# Mutating a minibinder against an Entamoeba rhodanese domain

The starting design was a helical minibinder of 83 residues that rested its first two helices against a rhodanese domain-containing protein from Entamoeba. Structures and outcomes alike were computed rather than measured, with each effect judged by comparing predicted interfaces.

Target sequence, possibly one domain of the protein: MDIEVDYINDEQLIQLMKDEKIKLQIFDVRSSDVGTCVIHGAINYRVTELMKKIPQILEKYHNYNYIVVHCMRSQQRGPKCARALKEAFITSKYFSTSNVSIVILAGGFSNFFNKHFQEEDLFDSIE

Starting binder: RRLTPEEILRALERSDALDNLLLALNAAIYLGDDESAERIFRRLVAGMREDPENRRQVREYLRRGAPPHPAVEALEREAGRYV

Binder residues I8, L12, L23 and A27 gathered around target F113, part of an aromatic patch with F109, F117 and F123. Polar contacts surrounded it, including salt bridges from binder R2, R14 and D19. All mutations below are in the binder.

## Variant 1: L3W/L12N/L23Y

L3, in the N-terminal loop, lay against target C37, D124 and S125. L12 in helix 1 touched target F113, while L23 in helix 2 sat among target M72, F109, S110 and F113. Predicted binding was sharply reduced, and no reliable pose emerged. A polar asparagine and a bulky tyrosine may both have suited the hydrophobic patch poorly.

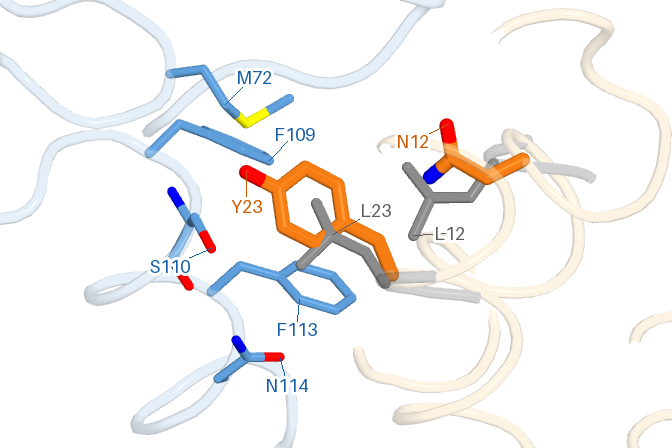
L23Y and L12N laid onto the earlier pose near target F109 and F113, with old side chains gray, new ones orange and target residues blue. These views use one predicted model apiece and draw its polar contacts as dashes; the text follows the consensus of the predictions, so the two can differ.

## Variant 2: R1Y/A11Y/L31I

R1 shared a backbone hydrogen bond with target S125, A11 in helix 1 grazed target T36, and L31 in helix 2 met target F117. The combination was computed to be highly unfavorable. The binder could not be placed with confidence, so contacts offered no explanation, though tyrosine may have needed more room than position 11 had.

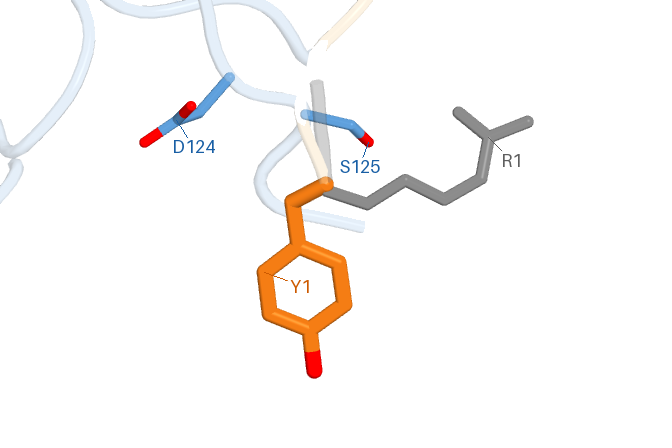
R1Y beside target D124 and S125.

## Variant 3: R1N/P5H/L23W

P5 in helix 1 rested on target F117 and Q118, R1 bonded to the target's S125 backbone, and L23 faced the aromatic patch. This variant was expected to be a far weaker binder. Its position was uncertain, and crowding by the large tryptophan is one possible cause.

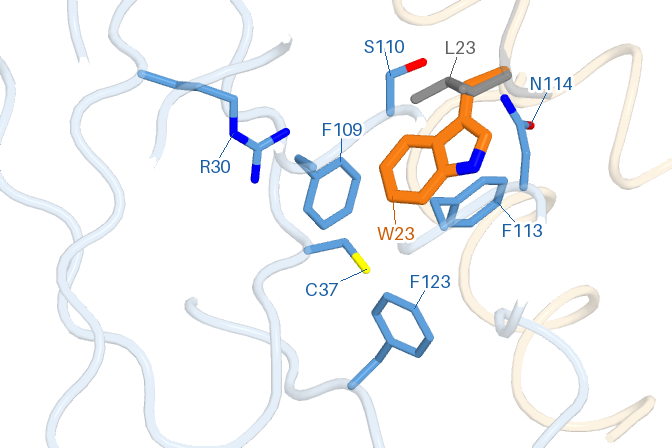
L23W laid onto the earlier pose, with target F109, S110 and F113.

## Variant 4: N20F/A27M/Y30M

Along helix 2, N20 hydrogen bonded to the backbone of target D33, A27 sat against target F113 and F117, and Y30 also touched F117. The mutations were predicted to destabilize the complex severely, leaving no dependable pose. Phenylalanine cannot replace asparagine's side-chain hydrogen bond, and methionine may have overfilled the alanine's space.

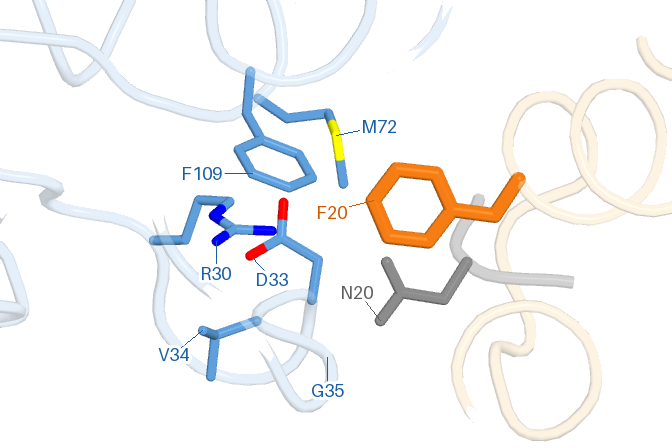
N20F near target D33, V34 and G35.

## Variant 5: Y30V

Here only Y30, which leaned on target F117, was replaced. Predicted binding was essentially unchanged, and the mutation was not kept. Valine still reached F117, suggesting that this contact did not need an aromatic ring from the binder.

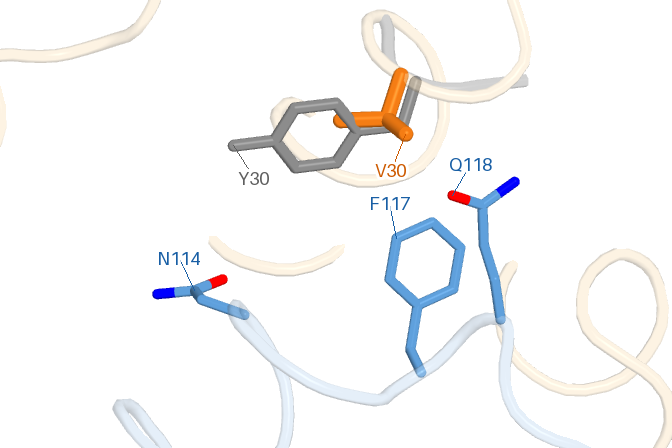
Y30V with target N114, F117 and Q118.

## Variant 6: R2Q/L3A/L31F

R2 formed salt bridges with target D121 and D124 and a hydrogen bond with target H40. L3 lay across target C37, D124 and S125, and L31 touched target F117. Together the mutations were predicted to diminish binding greatly. No trustworthy arrangement remained to inspect, but lost charge and packing in the loop, or added bulk at 31, could have contributed.

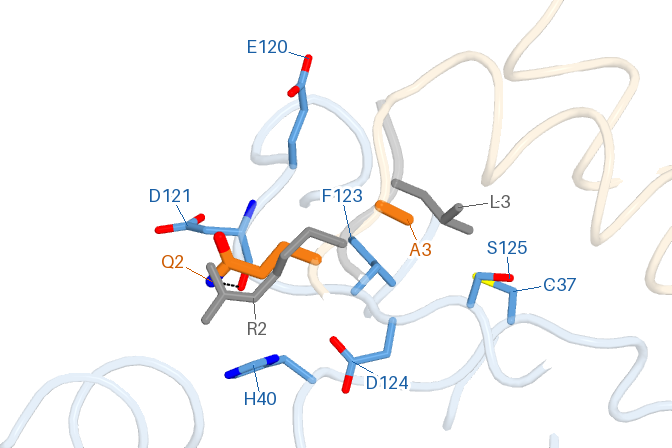
R2Q and L3A near target C37, H40, D121 and D124.

## Variant 7: Y30R/M48L/R59A

Y30 contacted target F117, whereas M48 in helix 3 and R59 in helix 4 had no consistent target partner. The set was computed to be about neutral and was dropped. Binder R30 kept the F117 contact and hydrogen bonded to the backbone of target N114, and binder D19 now touched target M72. These additions brought no evident net benefit.

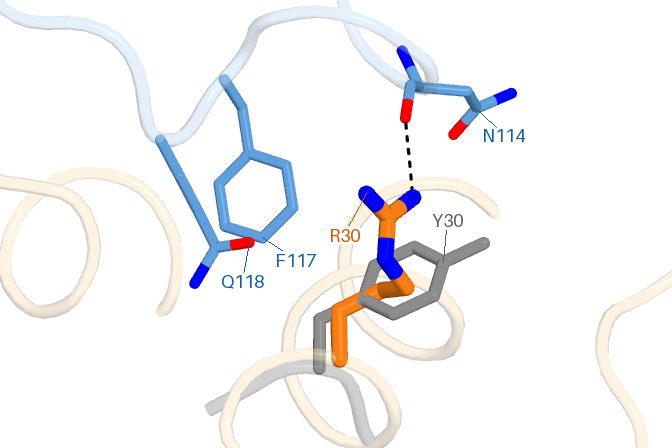
Y30R next to target N114 and F117.

## Variant 8: R1Q/L3N/L23I

R1 and L3 held the binder's loop against the target strand around S125, while L23 nestled against target F109 and F113. A much weaker binder was expected from this variant, whose docking was unresolved. Isoleucine branches closer to the backbone than leucine and may have fitted badly, but losing the hydrophobic L3 is also a plausible cause.

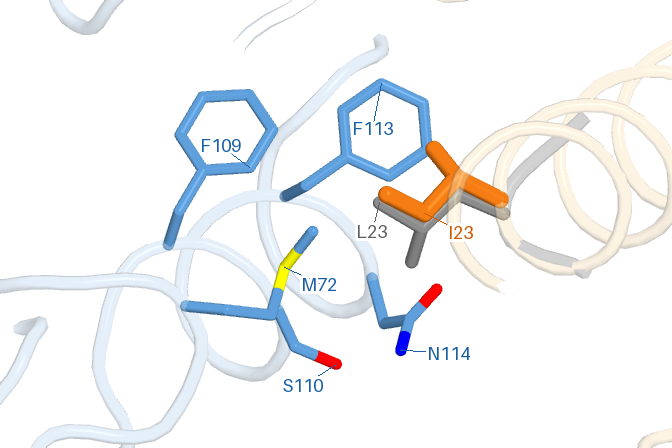
L23I laid onto the earlier pose among target M72, F109 and F113.

## Variant 9: L12W/D19E/L23S

L12 and L23 both pressed on target F113, and D19 in helix 2 paired with target R73 close to the like-charged target D33. Predicted binding fell steeply, with no credible pose. Serine probably removed useful nonpolar surface, although the other mutations could share the blame.

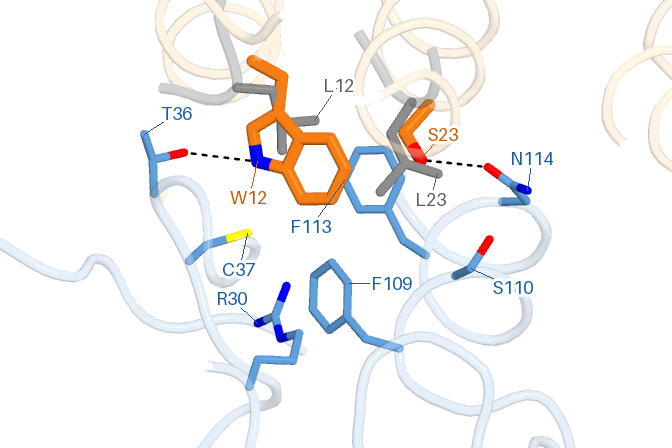
L23S and L12W facing target C37, F109 and F113.

## Variant 10: L12M/Y30R/E35A

L12 touched only target F113, Y30 rested on target F117, and E35 in helix 3 made no lasting contact. This combination was predicted to boost binding and replaced the starting design as the running best.

M12 reached target C37 and F109 as well as F113. Binder R30 again touched target F117 and bonded to the N114 backbone, and L31 picked up target Q118. Meanwhile, R2 lost target H40 and L3 lost target D124. Since Y30R had appeared in a neutral variant, methionine's flexible reach seems the likeliest benefit, though it was not isolated.

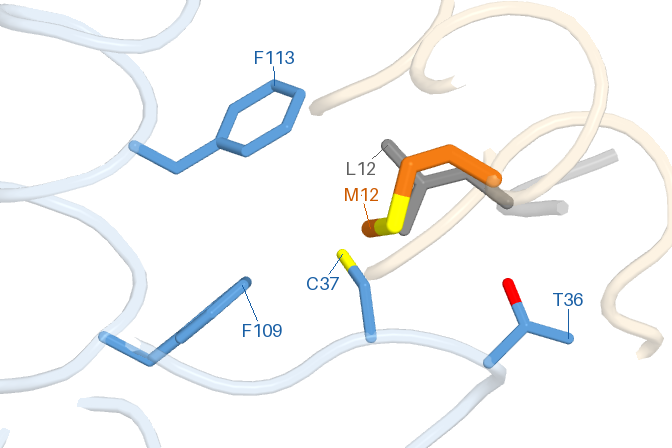
L12M with target C37, F109 and F113.

## Variant 11: R2L/N20M/L23Q

In the running best, R2 paired with target D121, N20 bonded to the target's D33 backbone, and L23 occupied the hydrophobic center. Replacing them was computed to be strongly unfavorable. No binding mode could be assigned, perhaps because polar contacts had lost their partners while a polar amide faced the phenylalanines.

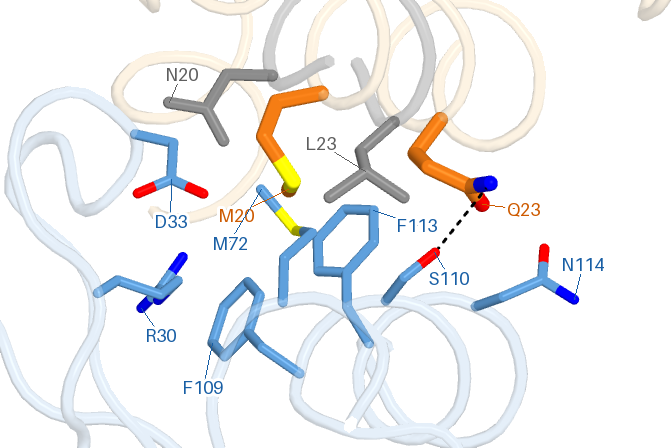
L23Q and N20M near target D33, M72, F109 and F113.

## Variant 12: I8L/A17S/V58L

I8 in helix 1 touched target F113 and F123, loop residue A17 met target D33, and V58 in helix 4 had no regular partner. Predicted binding stayed about level, so the running best stood. L8 added target C37 and F117, and S17 stayed against D33. R2 regained its hydrogen bond to target H40, but L23 lost target M72, so gains and losses may have cancelled.

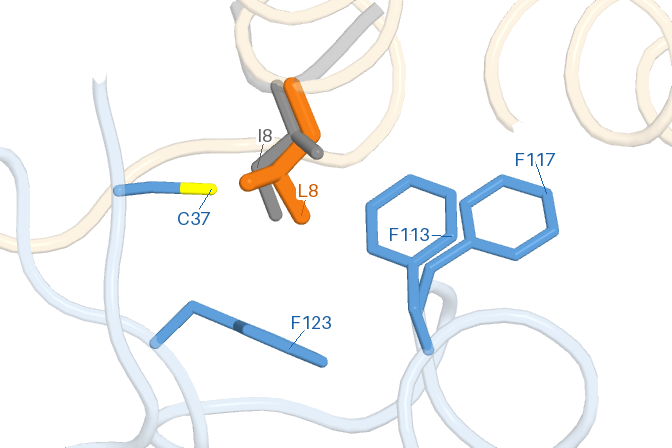
I8L among target C37, F113, F117 and F123.

## Variant 13: M12L/A66S/R81E

M12 spanned target C37, F109 and F113, while A66 in a loop and R81 in helix 5 lacked steady contacts. The variant was expected to be a weaker binder and was discarded. Leucine reached only F113, L31 lost target Q118, and a backbone hydrogen bond between binder A11 and target T36 disappeared. This supports methionine at 12, although the accompanying mutations could also have mattered.

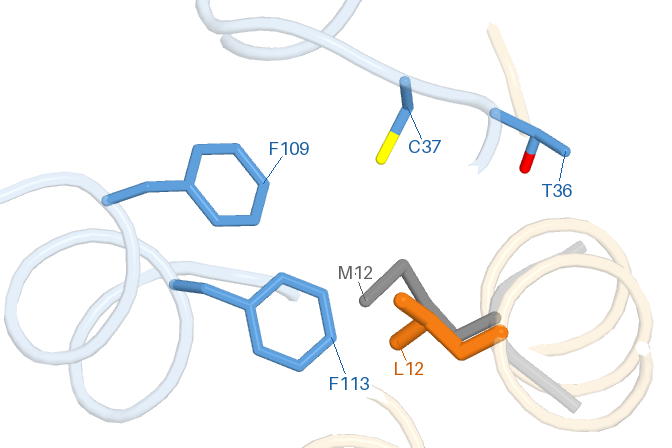
M12L beside target T36, C37, F109 and F113.

## Variant 14: I40V

I40 in helix 3 made no persistent contact with the target. Shortening it left predicted binding about the same, and the running best was retained. Valine had no steady partner either, so one methyl group here apparently mattered little.

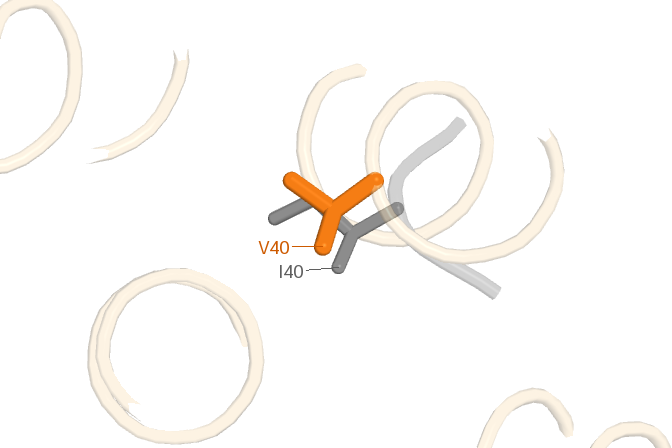
I40V, with no target residue near enough to draw.

## Variant 15: I8L

I8, seated against target F113 and F123, was now mutated alone. The change was predicted to stabilize the complex and was carried forward. Leucine kept those contacts and added target F117, although L31 lost target Q118. Moving the branch point outward probably fitted the aromatic patch better. In variant 12, A17S, V58L or both had apparently masked the benefit.

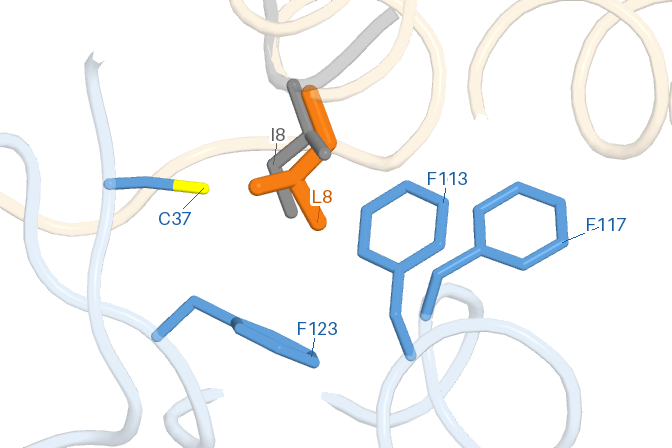
I8L with target F113, F117 and F123.

## Variant 16: D19H

D19 made a salt bridge with target R73 but also lay near the negative target D33. Predicted binding was reduced, so aspartate stayed. Histidine touched target M72 and had neither charge interaction, suggesting that the salt bridge was worth more than relief from the repulsion.

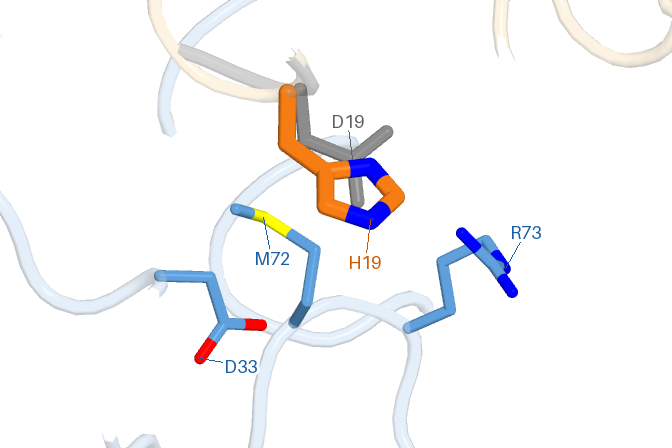
D19H near target D33, M72 and R73.

## Variant 17: L8I/A11M/N26F

L8 contacted target F113, F117 and F123, A11 had its backbone hydrogen bond with target T36, and N26 in helix 2 hydrogen bonded to target N114. The set was predicted to destabilize the complex greatly and was not kept.

M11 retained its bond and added target C37 and S125, and R2 gained a salt bridge with target E120. However, I8 lost target F117, F26 only brushed target N114, and binder R30 lost its bond to the N114 backbone. The losses probably outweighed the new contacts.

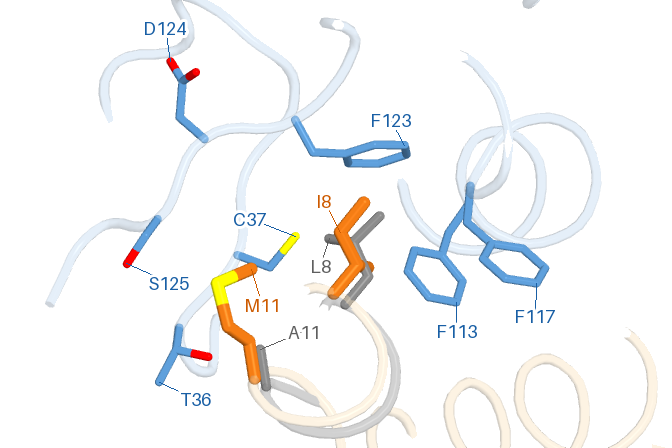
L8I and A11M near target T36, C37, F117 and S125.

## Variant 18: R1G/I40V/R59A

By now R1 only skimmed target F123, D124 and S125, and neither I40 nor R59 had a stable partner on the target. Predicted binding improved, making this the running best. G1 lightly touched F123 and D124, while V40 and A59 gained no contacts. The contacts do not explain the improvement. I40V alone and the earlier set containing R59A were neutral, which hints at R1G without establishing it.

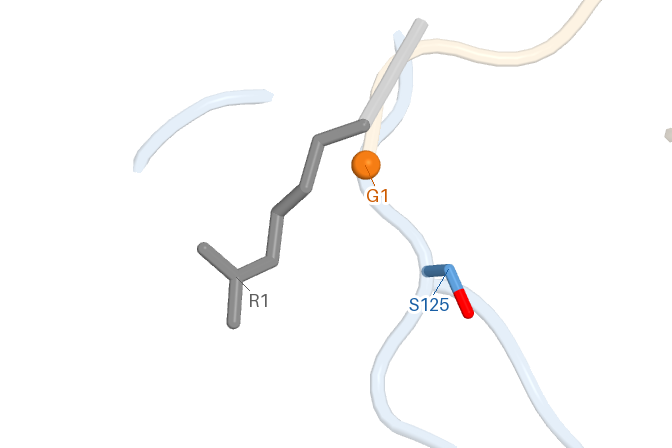
R1G beside target S125.

## The resulting design

Variant 18 was the best overall, carrying R1G/I8L/L12M/Y30R/E35A/I40V/R59A. It had a confidently modelled interface and was expected to be a far stronger binder than the start.

Final binder: GRLTPEELLRAMERSDALDNLLLALNAAIRLGDDASAERVFRRLVAGMREDPENRRQVAEYLRRGAPPHPAVEALEREAGRYV

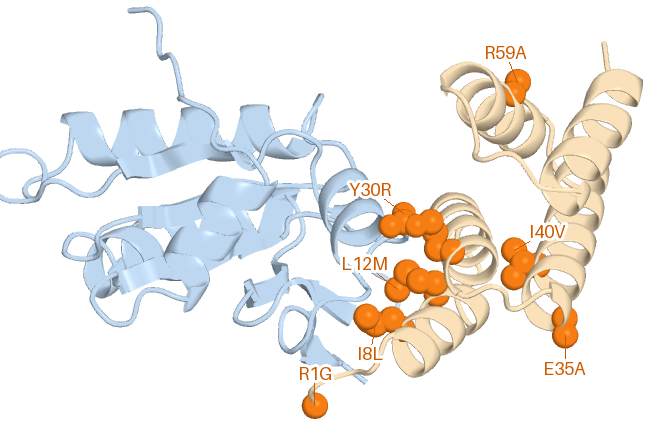
The whole final complex, with the target pale blue, the binder pale orange and side chains that differ from the start as orange spheres.

## What this target wants from a binder

The predictions favored well-fitted aliphatic side chains against target F109, F113, F117 and F123. Leucine at binder position 8 had the cleanest support. Methionine at 12 also appeared preferable, although its extra contacts did not persist in the final structure. Binder L23 and A27 completed the center, flanked by L3, P5 and L31. Every variant that replaced L23 was computed to be far less favorable, but each also carried other mutations.

Around that center, the favored design used binder D19 to pair with target R73, N20 to bond to the target's D33 backbone, and N26 to bond to target N114. Binder R2 and R14 supplied positive charge for target D121 and E127. Position 30 was permissive, with tyrosine, valine and arginine all reaching target F117.

The predictions argued against removing the negative charge at 19. Less directly, through combined mutations, they also disfavored polar or bulky aromatic residues at 12 and 23, hydrophobic replacements for N20 and N26, and giving up the loop contacts of R2 and L3.